The target is a carboxymuconolactone decarboxylase-like domain-containing protein from Chloroflexota.

Target sequence: MFISLISQIYKNTGEEKVSDFEELKKKSNEWREWYYDGAPKPPEVAKSTEEAFELINATLFGHIYQRPKLDGKIRSLCTIAALIVLDKPNQLPGHITGALNYGWSKEEIVELITQMLFYGGYPTAVNSLAAAAKTFAEYDERHNK

Starting minibinder sequence: GPTDSELFDEVADLVIEYGNSGVDLTDPEVRAEVREAFDSVAEQFKENGSDDAKVVEEAADAFLDLAELNAALQ

In silico complex, binder last:
Amino acid sequence: MFISLISQIYKNTGEEKVSDFEELKKKSNEWREWYYDGAPKPPEVAKSTEEAFELINATLFGHIYQRPKLDGKIRSLCTIAALIVLDKPNQLPGHITGALNYGWSKEEIVELITQMLFYGGYPTAVNSLAAAAKTFAEYDERHNK
Amino acid sequence: GPTDSELFDEVADLVIEYGNSGVDLTDPEVRAEVREAFDSVAEQFKENGSDDAKVVEEAADAFLDLAELNAALQ
Repeated sequence: MFISLISQIYKNTGEEKVSDFEELKKKSNEWREWYYDGAPKPPEVAKSTEEAFELINATLFGHIYQRPKLDGKIRSLCTIAALIVLDKPNQLPGHITGALNYGWSKEEIVELITQMLFYGGYPTAVNSLAAAAKTFAEYDERHNK
Repeated sequence: GPTDSELFDEVADLVIEYGNSGVDLTDPEVRAEVREAFDSVAEQFKENGSDDAKVVEEAADAFLDLAELNAALQ
């Protein structure tokens, strides 16, 4: 299982560069505050579910997004493309915010949505375009534009 | 006048309204109506002195192109 694999990464196998979970969690939390213009408040859930989200966030944002072979700016656009195609409207605004914070222009994000029509279909493209416009509104409000 | 934020809310509403209406977005008369609605919003951005008028124009292009591309993929 994916969670089990993540847990094995954090077991400290004696490798010099193995980051301890608390350090990755701290890196993830700091990065998410910047990326999302304020990290979302976690939902109230069972403790075991909360721990799974902490593992996912620490691994994805504390480690994967920080790996140098693909720049974080590029990773943010890849994430948006995946979310458009998977039709994930609840997660898309946060990643559009992160892309804007990395310096992607609103126009470049709109252009990506056009490209993703060929992979996710028309209804998801329409929903993504509306979600992007809404996100631009909220972004401008927070940044006094 | 409306703020840039309120104008982007209006863009989102236009996309949802026309995208879910069932109208034929490849029909030239419908396309002209949609273009005019987006252009009206873009003009309000220009009245605010905002460069984001061009983002609204790009959104209109994308929206209308998405409809044409969707029809062509049938």

All structures and binding outcomes here are computed predictions, not measurements.

Trial 1 makes V55L, A59K, L69D and N70R in the binder's third helix, and the target is predicted to be engaged less well than by the starting design, our first reference. The variant cannot be placed reliably, so only the old contacts guide us. Ala59 lies near target Val110 and Leu129, and Leu69 rests on target Leu117 and Phe118. Charges plausibly suit neither greasy patch, though no single mutation can be blamed.

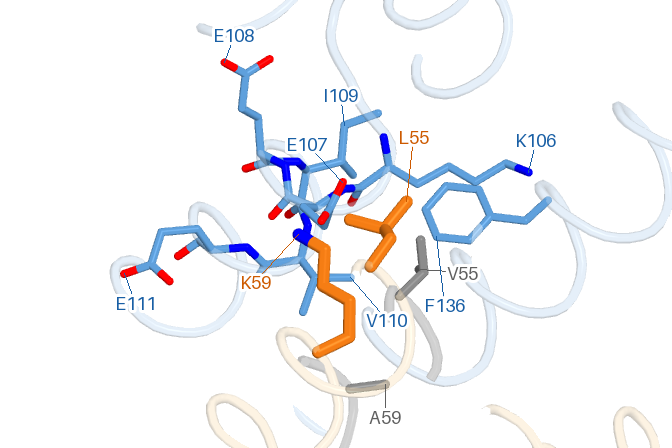
V55L and A59K laid onto the earlier pose near target Lys106, Glu107, Val110 and Phe136, with old side chains gray, new ones orange and target residues blue. Here and below, any dashes link polar atoms that lie close in one sampled model; the text follows the consensus of the predictions, so the two can differ.

Trial 2 combines D4Q and I16A in the first helix with V55F and E58F in the third, and is predicted to be affinity-lowering. Again there is no trustworthy pose. Alanine may give up Ile16's contact with target Ala130, and phenylalanine may be too large where Val55 meets target Lys106, Glu107 and Phe136.

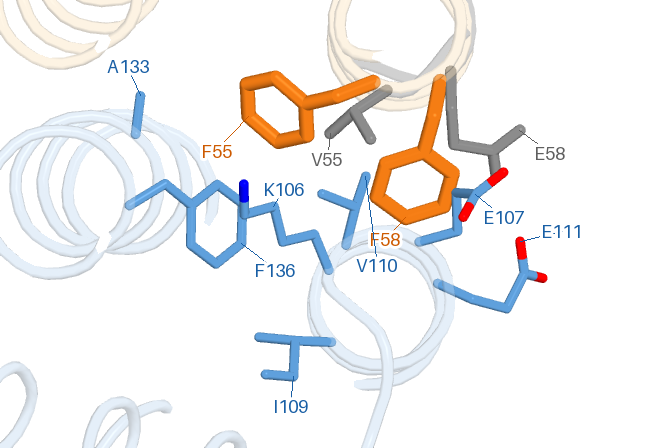
V55F and E58F laid onto the earlier pose near target Lys106, Glu107, Val110 and Phe136.

With L66M, in trial 3, the binder is expected to outbind the reference. Leu66, in the third helix, sits against target Thr114, Leu117, Tyr122 and Ala125. Methionine keeps these neighbours and also reaches Ile113, suggesting that a longer, unbranched chain fits this largely nonpolar hollow better. This variant becomes the reference.

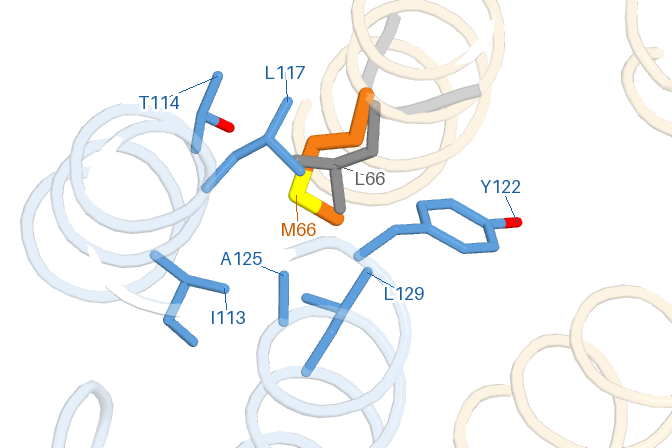
L66M among target Ile113, Thr114, Leu117, Tyr122 and Ala125.

What A59I does in trial 4 is leave predicted binding about where it was. Isoleucine settles against target Val110 and Leu129, which alanine only grazes, but binder Val15 loses touch with target Val126. Gain and loss may cancel, and the mutation is not kept.

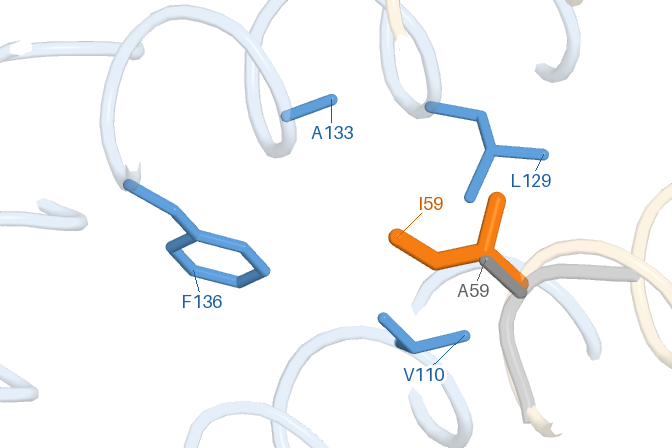
A59I beside target Val110, Leu129, Ala133 and Phe136.

Trial 5 brings L25H in a loop and A62E, N70H and L73P in the third helix, which in the model probably impair recognition severely. No dependable pose emerges. Proline could disturb the helix where Leu73 meets target Phe118, and glutamate puts bulk and charge where Ala62 skims target Val110 and Thr114. Both are suspects, but neither is tested alone.

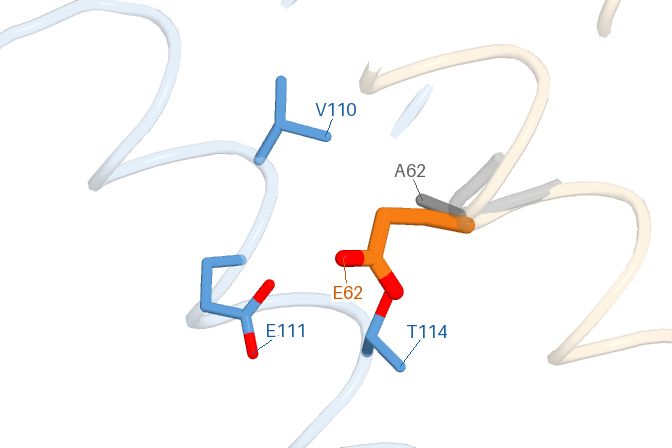
A62E near target Val110, Glu111 and Thr114.

With E58T in place, in trial 6, the target is predicted to be engaged better than by the reference. Glu58, in the third helix, touches target Val110 but holds its negative charge close to target Glu111. Threonine keeps the Val110 contact and hydrogen-bonds to target Glu107. Trading repulsion for a hydrogen bond is the likely benefit, and Thr58 is carried forward.

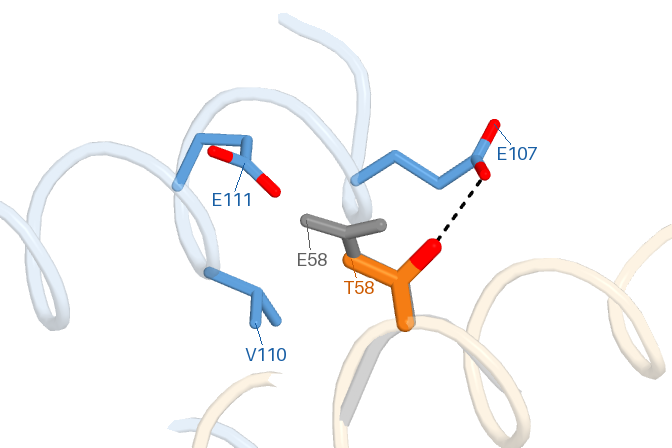
E58T beside target Glu107, Val110 and Glu111.

Trial 7 pairs S5A with M66L and is modelled as strongly affinity-lowering. In the first helix, Ala5 still touches target Ala137 and Glu141 but cannot make serine's hydrogen bond to the Ala137 backbone. Leu66 falls short of target Ile113, and binder Ala67 leaves target Tyr122. Undoing the methionine presumably costs something, given trial 3, but the serine's share is not isolated.

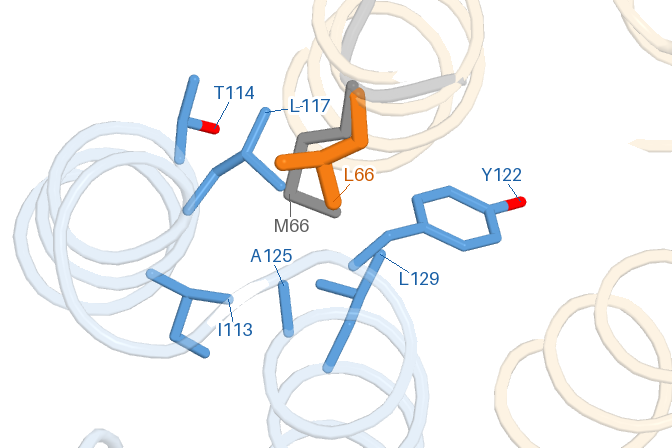
M66L among target Ile113, Thr114, Leu117, Tyr122 and Ala125.

Carrying K54M, in trial 8, the binder is expected to underperform the reference. Either side chain at this third-helix position only brushes target Glu107, so the contacts do not explain the result. Longer-range attraction between lysine and that glutamate may be what is lost.

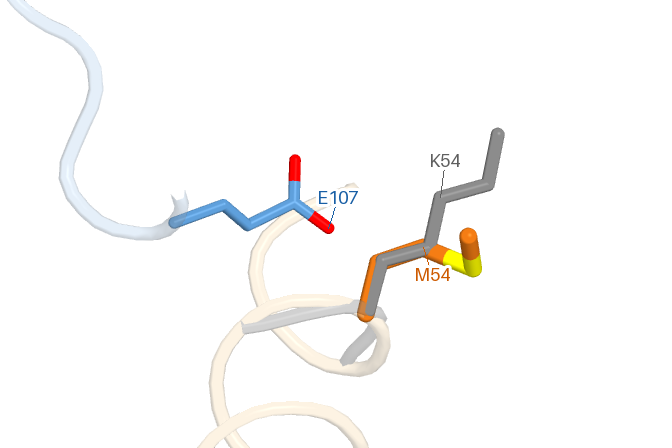
K54M near target Glu107.

What D4L, V55L, L69R and N70D do together in trial 9 is sharply reduce predicted binding. The pose is too uncertain to read. As in trial 1, position 69 puts a charge where leucine covered target Leu117 and Phe118, now of the opposite sign. Both trials also carry V55L and replace Asn70, however, so the cause stays open.

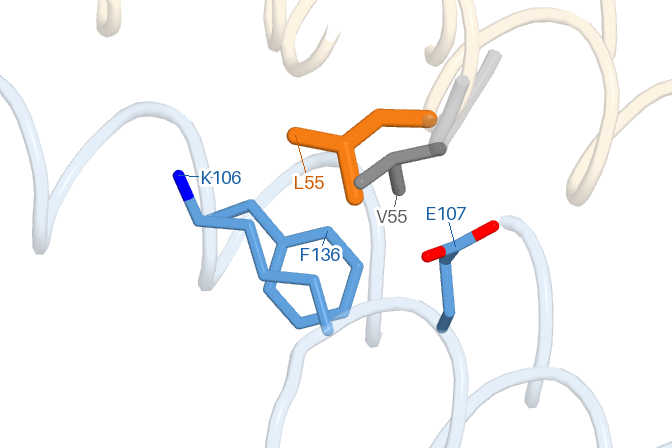
V55L laid onto the earlier pose near target Lys106, Glu107 and Phe136.

Trial 10 is N70Q, which according to the model probably impairs recognition. Both amides lie against target Tyr122 from near the end of the third helix, so the contacts show no clear cause. Perhaps the shorter asparagine sits more comfortably against the ring, and it stays in the reference.

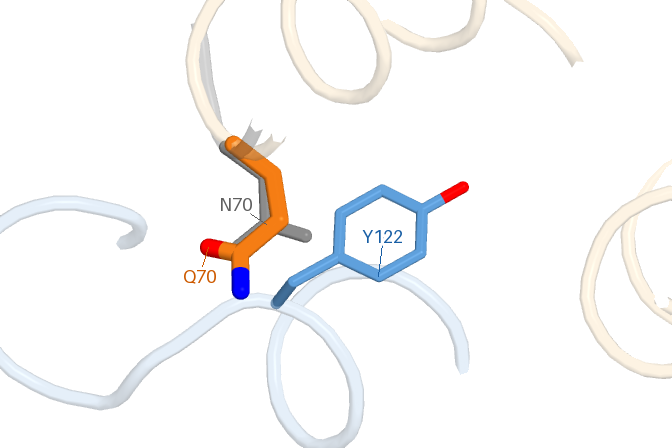
N70Q beside target Tyr122.

With V11Y, in trial 11, predicted engagement is far worse than the reference's. Val11, in the first helix, rests on target Ala133, and tyrosine extends to Leu129 as well. Its neighbours rearrange, though: Ser5 swaps its hydrogen bond from the target's Ala137 backbone to Glu141, and Phe8 leaves target Lys106 and picks up Ala133. The large ring seems to push the helix out of its seat.

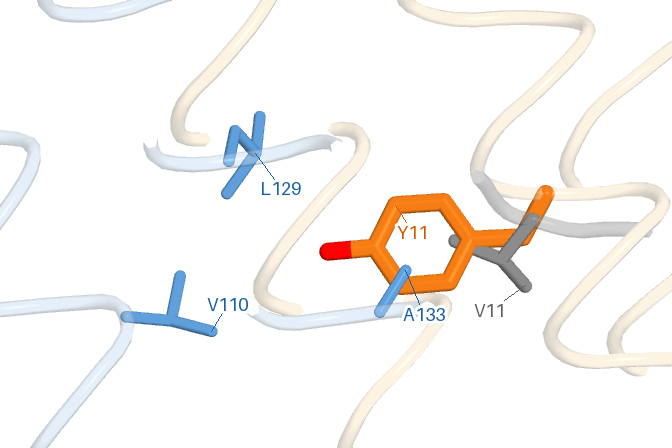
V11Y near target Val110, Leu129 and Ala133.

Trial 12, F8Y, is predicted to be affinity-lowering. Phe8, in the first helix, lies among target Lys106, Phe136, Ala137 and Asp140. Tyrosine gains Ala133 but loses Asp140, and binder Asp52 no longer presses against target Lys106. Making room for the hydroxyl apparently disturbs a site that suits the plain ring.

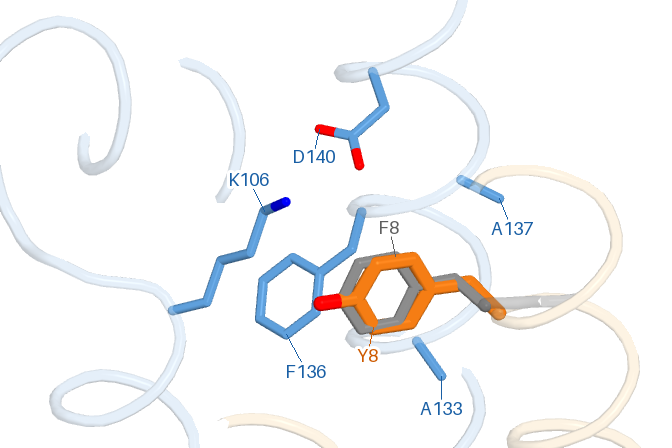
F8Y among target Lys106, Ala133, Phe136, Ala137 and Asp140.

With S5A and D9N in the first helix, in trial 13, the binder is expected to outbind the reference. The contacts do not account for this. Ala5 loses the hydrogen bond to target Ala137, Asn9 gives up aspartate's salt bridge to target Lys134 for a glancing contact, and Met66 slips off target Ile113. A neutral amide might be cheaper to desolvate than a carboxylate, but that is conjecture. Both mutations enter the reference.

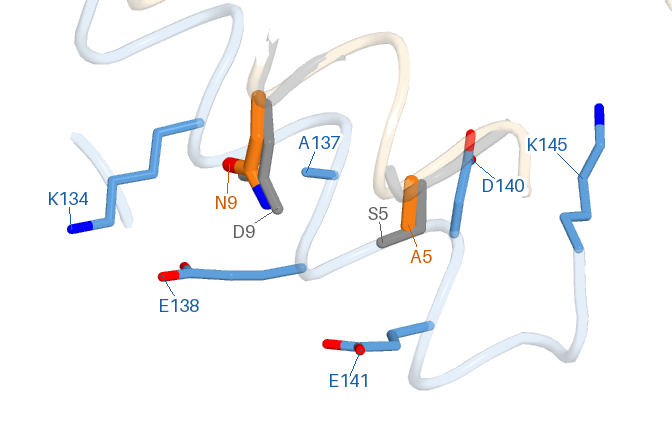
S5A and D9N near target Lys134, Ala137, Asp140 and Glu141.

What A5S, I16Q, A59I and F63L do in trial 14 is boost predicted binding. In the first helix, Ser5 regains its bond to the target's Ala137 backbone, and Gln16 keeps isoleucine's contact with target Ala130. In the third, Ile59 fills in against target Val110 and Leu129, while Leu63 only grazes Leu129, where phenylalanine made firm contact.

Elsewhere, binder Asn9 and Asn20 gain hydrogen bonds to target Lys134 and Asn127 respectively, and Ala62 meets target Leu129, although binder Ala12, Val15 and Asp52 lose some packing. A59I alone made little difference earlier, so the gain may come from the other mutations or from the combination. All four are carried forward.

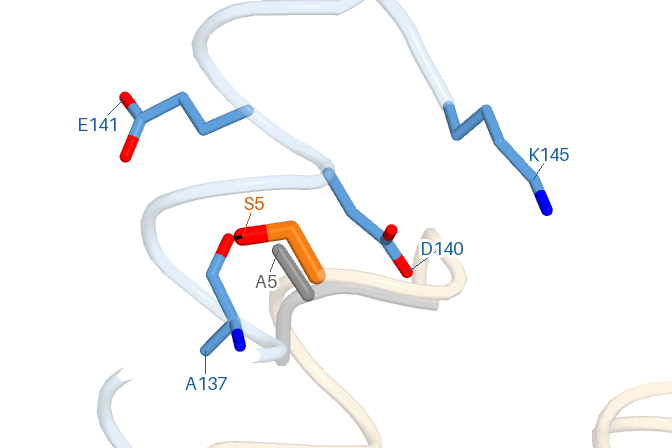
A5S beside target Ala137, Asp140, Glu141 and Lys145.

Trial 15 is A67F, which in the model probably leaves recognition intact. Alanine at this third-helix position already touches target Tyr122, and the ring finds no new partner. The backbone of binder Gly19 gains a hydrogen bond to Tyr122 while Asn20 loses its bond to target Asn127, possibly an even trade. The reference keeps Ala67.

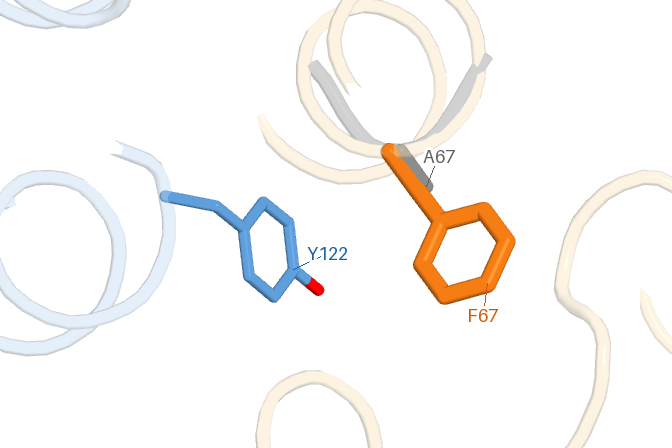
A67F beside target Tyr122.

With A12I, Q16I, K54Y and L69D, in trial 16, the target is predicted to be engaged far less well than by the reference. The first three positions keep their partners, but Asp69 loses target Leu117 and holds a charge against Phe118. Binder Ser5 also comes away from target Ala137, hydrogen bond included, perhaps because the bulkier Ile12 lifts the first helix. Either disturbance could contribute.

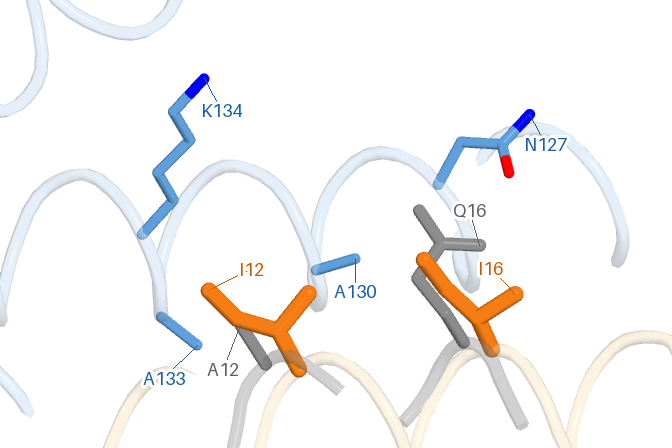
A12I and Q16I near target Asn127, Ala130, Ala133 and Lys134.

Trial 17, V11F, is modelled as strongly affinity-lowering. Phenylalanine hardly meets target Ala133, on which valine rests, while Ser5 loses target Asp140 and Glu141 and Phe8 loses target Lys106. This echoes V11Y without the hydroxyl, pointing to ring size as the problem.

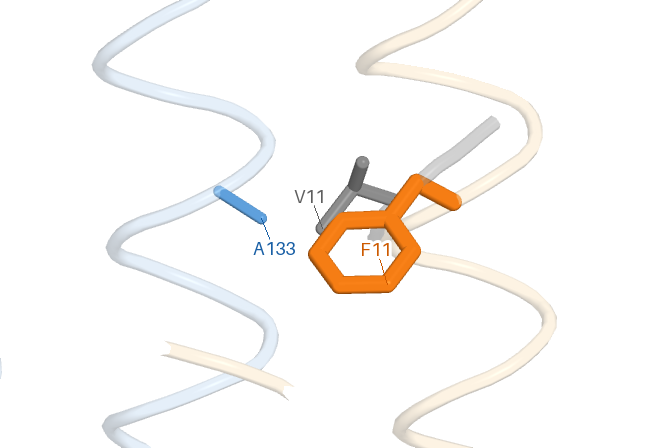
V11F near target Ala133.

The best design is therefore that of trial 14, which is predicted to bind far better than the start and differs from it by D9N, I16Q, E58T, A59I, F63L and L66M.

Final sequence: GPTDSELFNEVADLVQEYGNSGVDLTDPEVRAEVREAFDSVAEQFKENGSDDAKVVETIADALLDMAELNAALQ

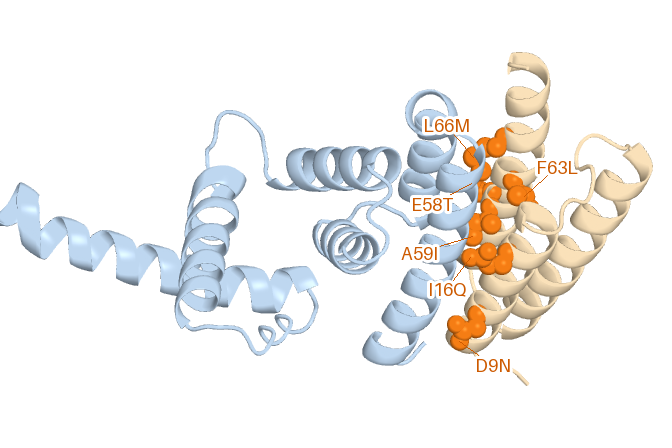
The whole final complex, with the target pale blue, the binder pale orange and side chains that differ from the start as orange spheres.

The predictions favor a binder whose third helix covers the target's nonpolar stretch with aliphatic side chains. Val55 lies against target Phe136, Ile59 against Val110 and Leu129, and Leu69 and Leu73 over Phe118. Methionine is preferred to leucine at position 66, among target Thr114, Leu117, Tyr122 and Ala125. Beside the target's acidic Glu107 and Glu111, threonine beats glutamate at 58 and lysine beats methionine at 54, while asparagine beats glutamine at 70, against target Tyr122.

On the first helix, they favor phenylalanine at 8 against target Phe136, and compact residues such as Val11 and Ala12 opposite target Ala133. Ser5, Asn9 and Asn20 supply hydrogen bonds in the best design, though their separate worth is untested. The clearest thing to avoid is an aromatic ring at 11. Charges at 59, 62 or 69, larger residues at 55 and proline at 73 also look unfavorable, but that evidence comes only from combined mutations.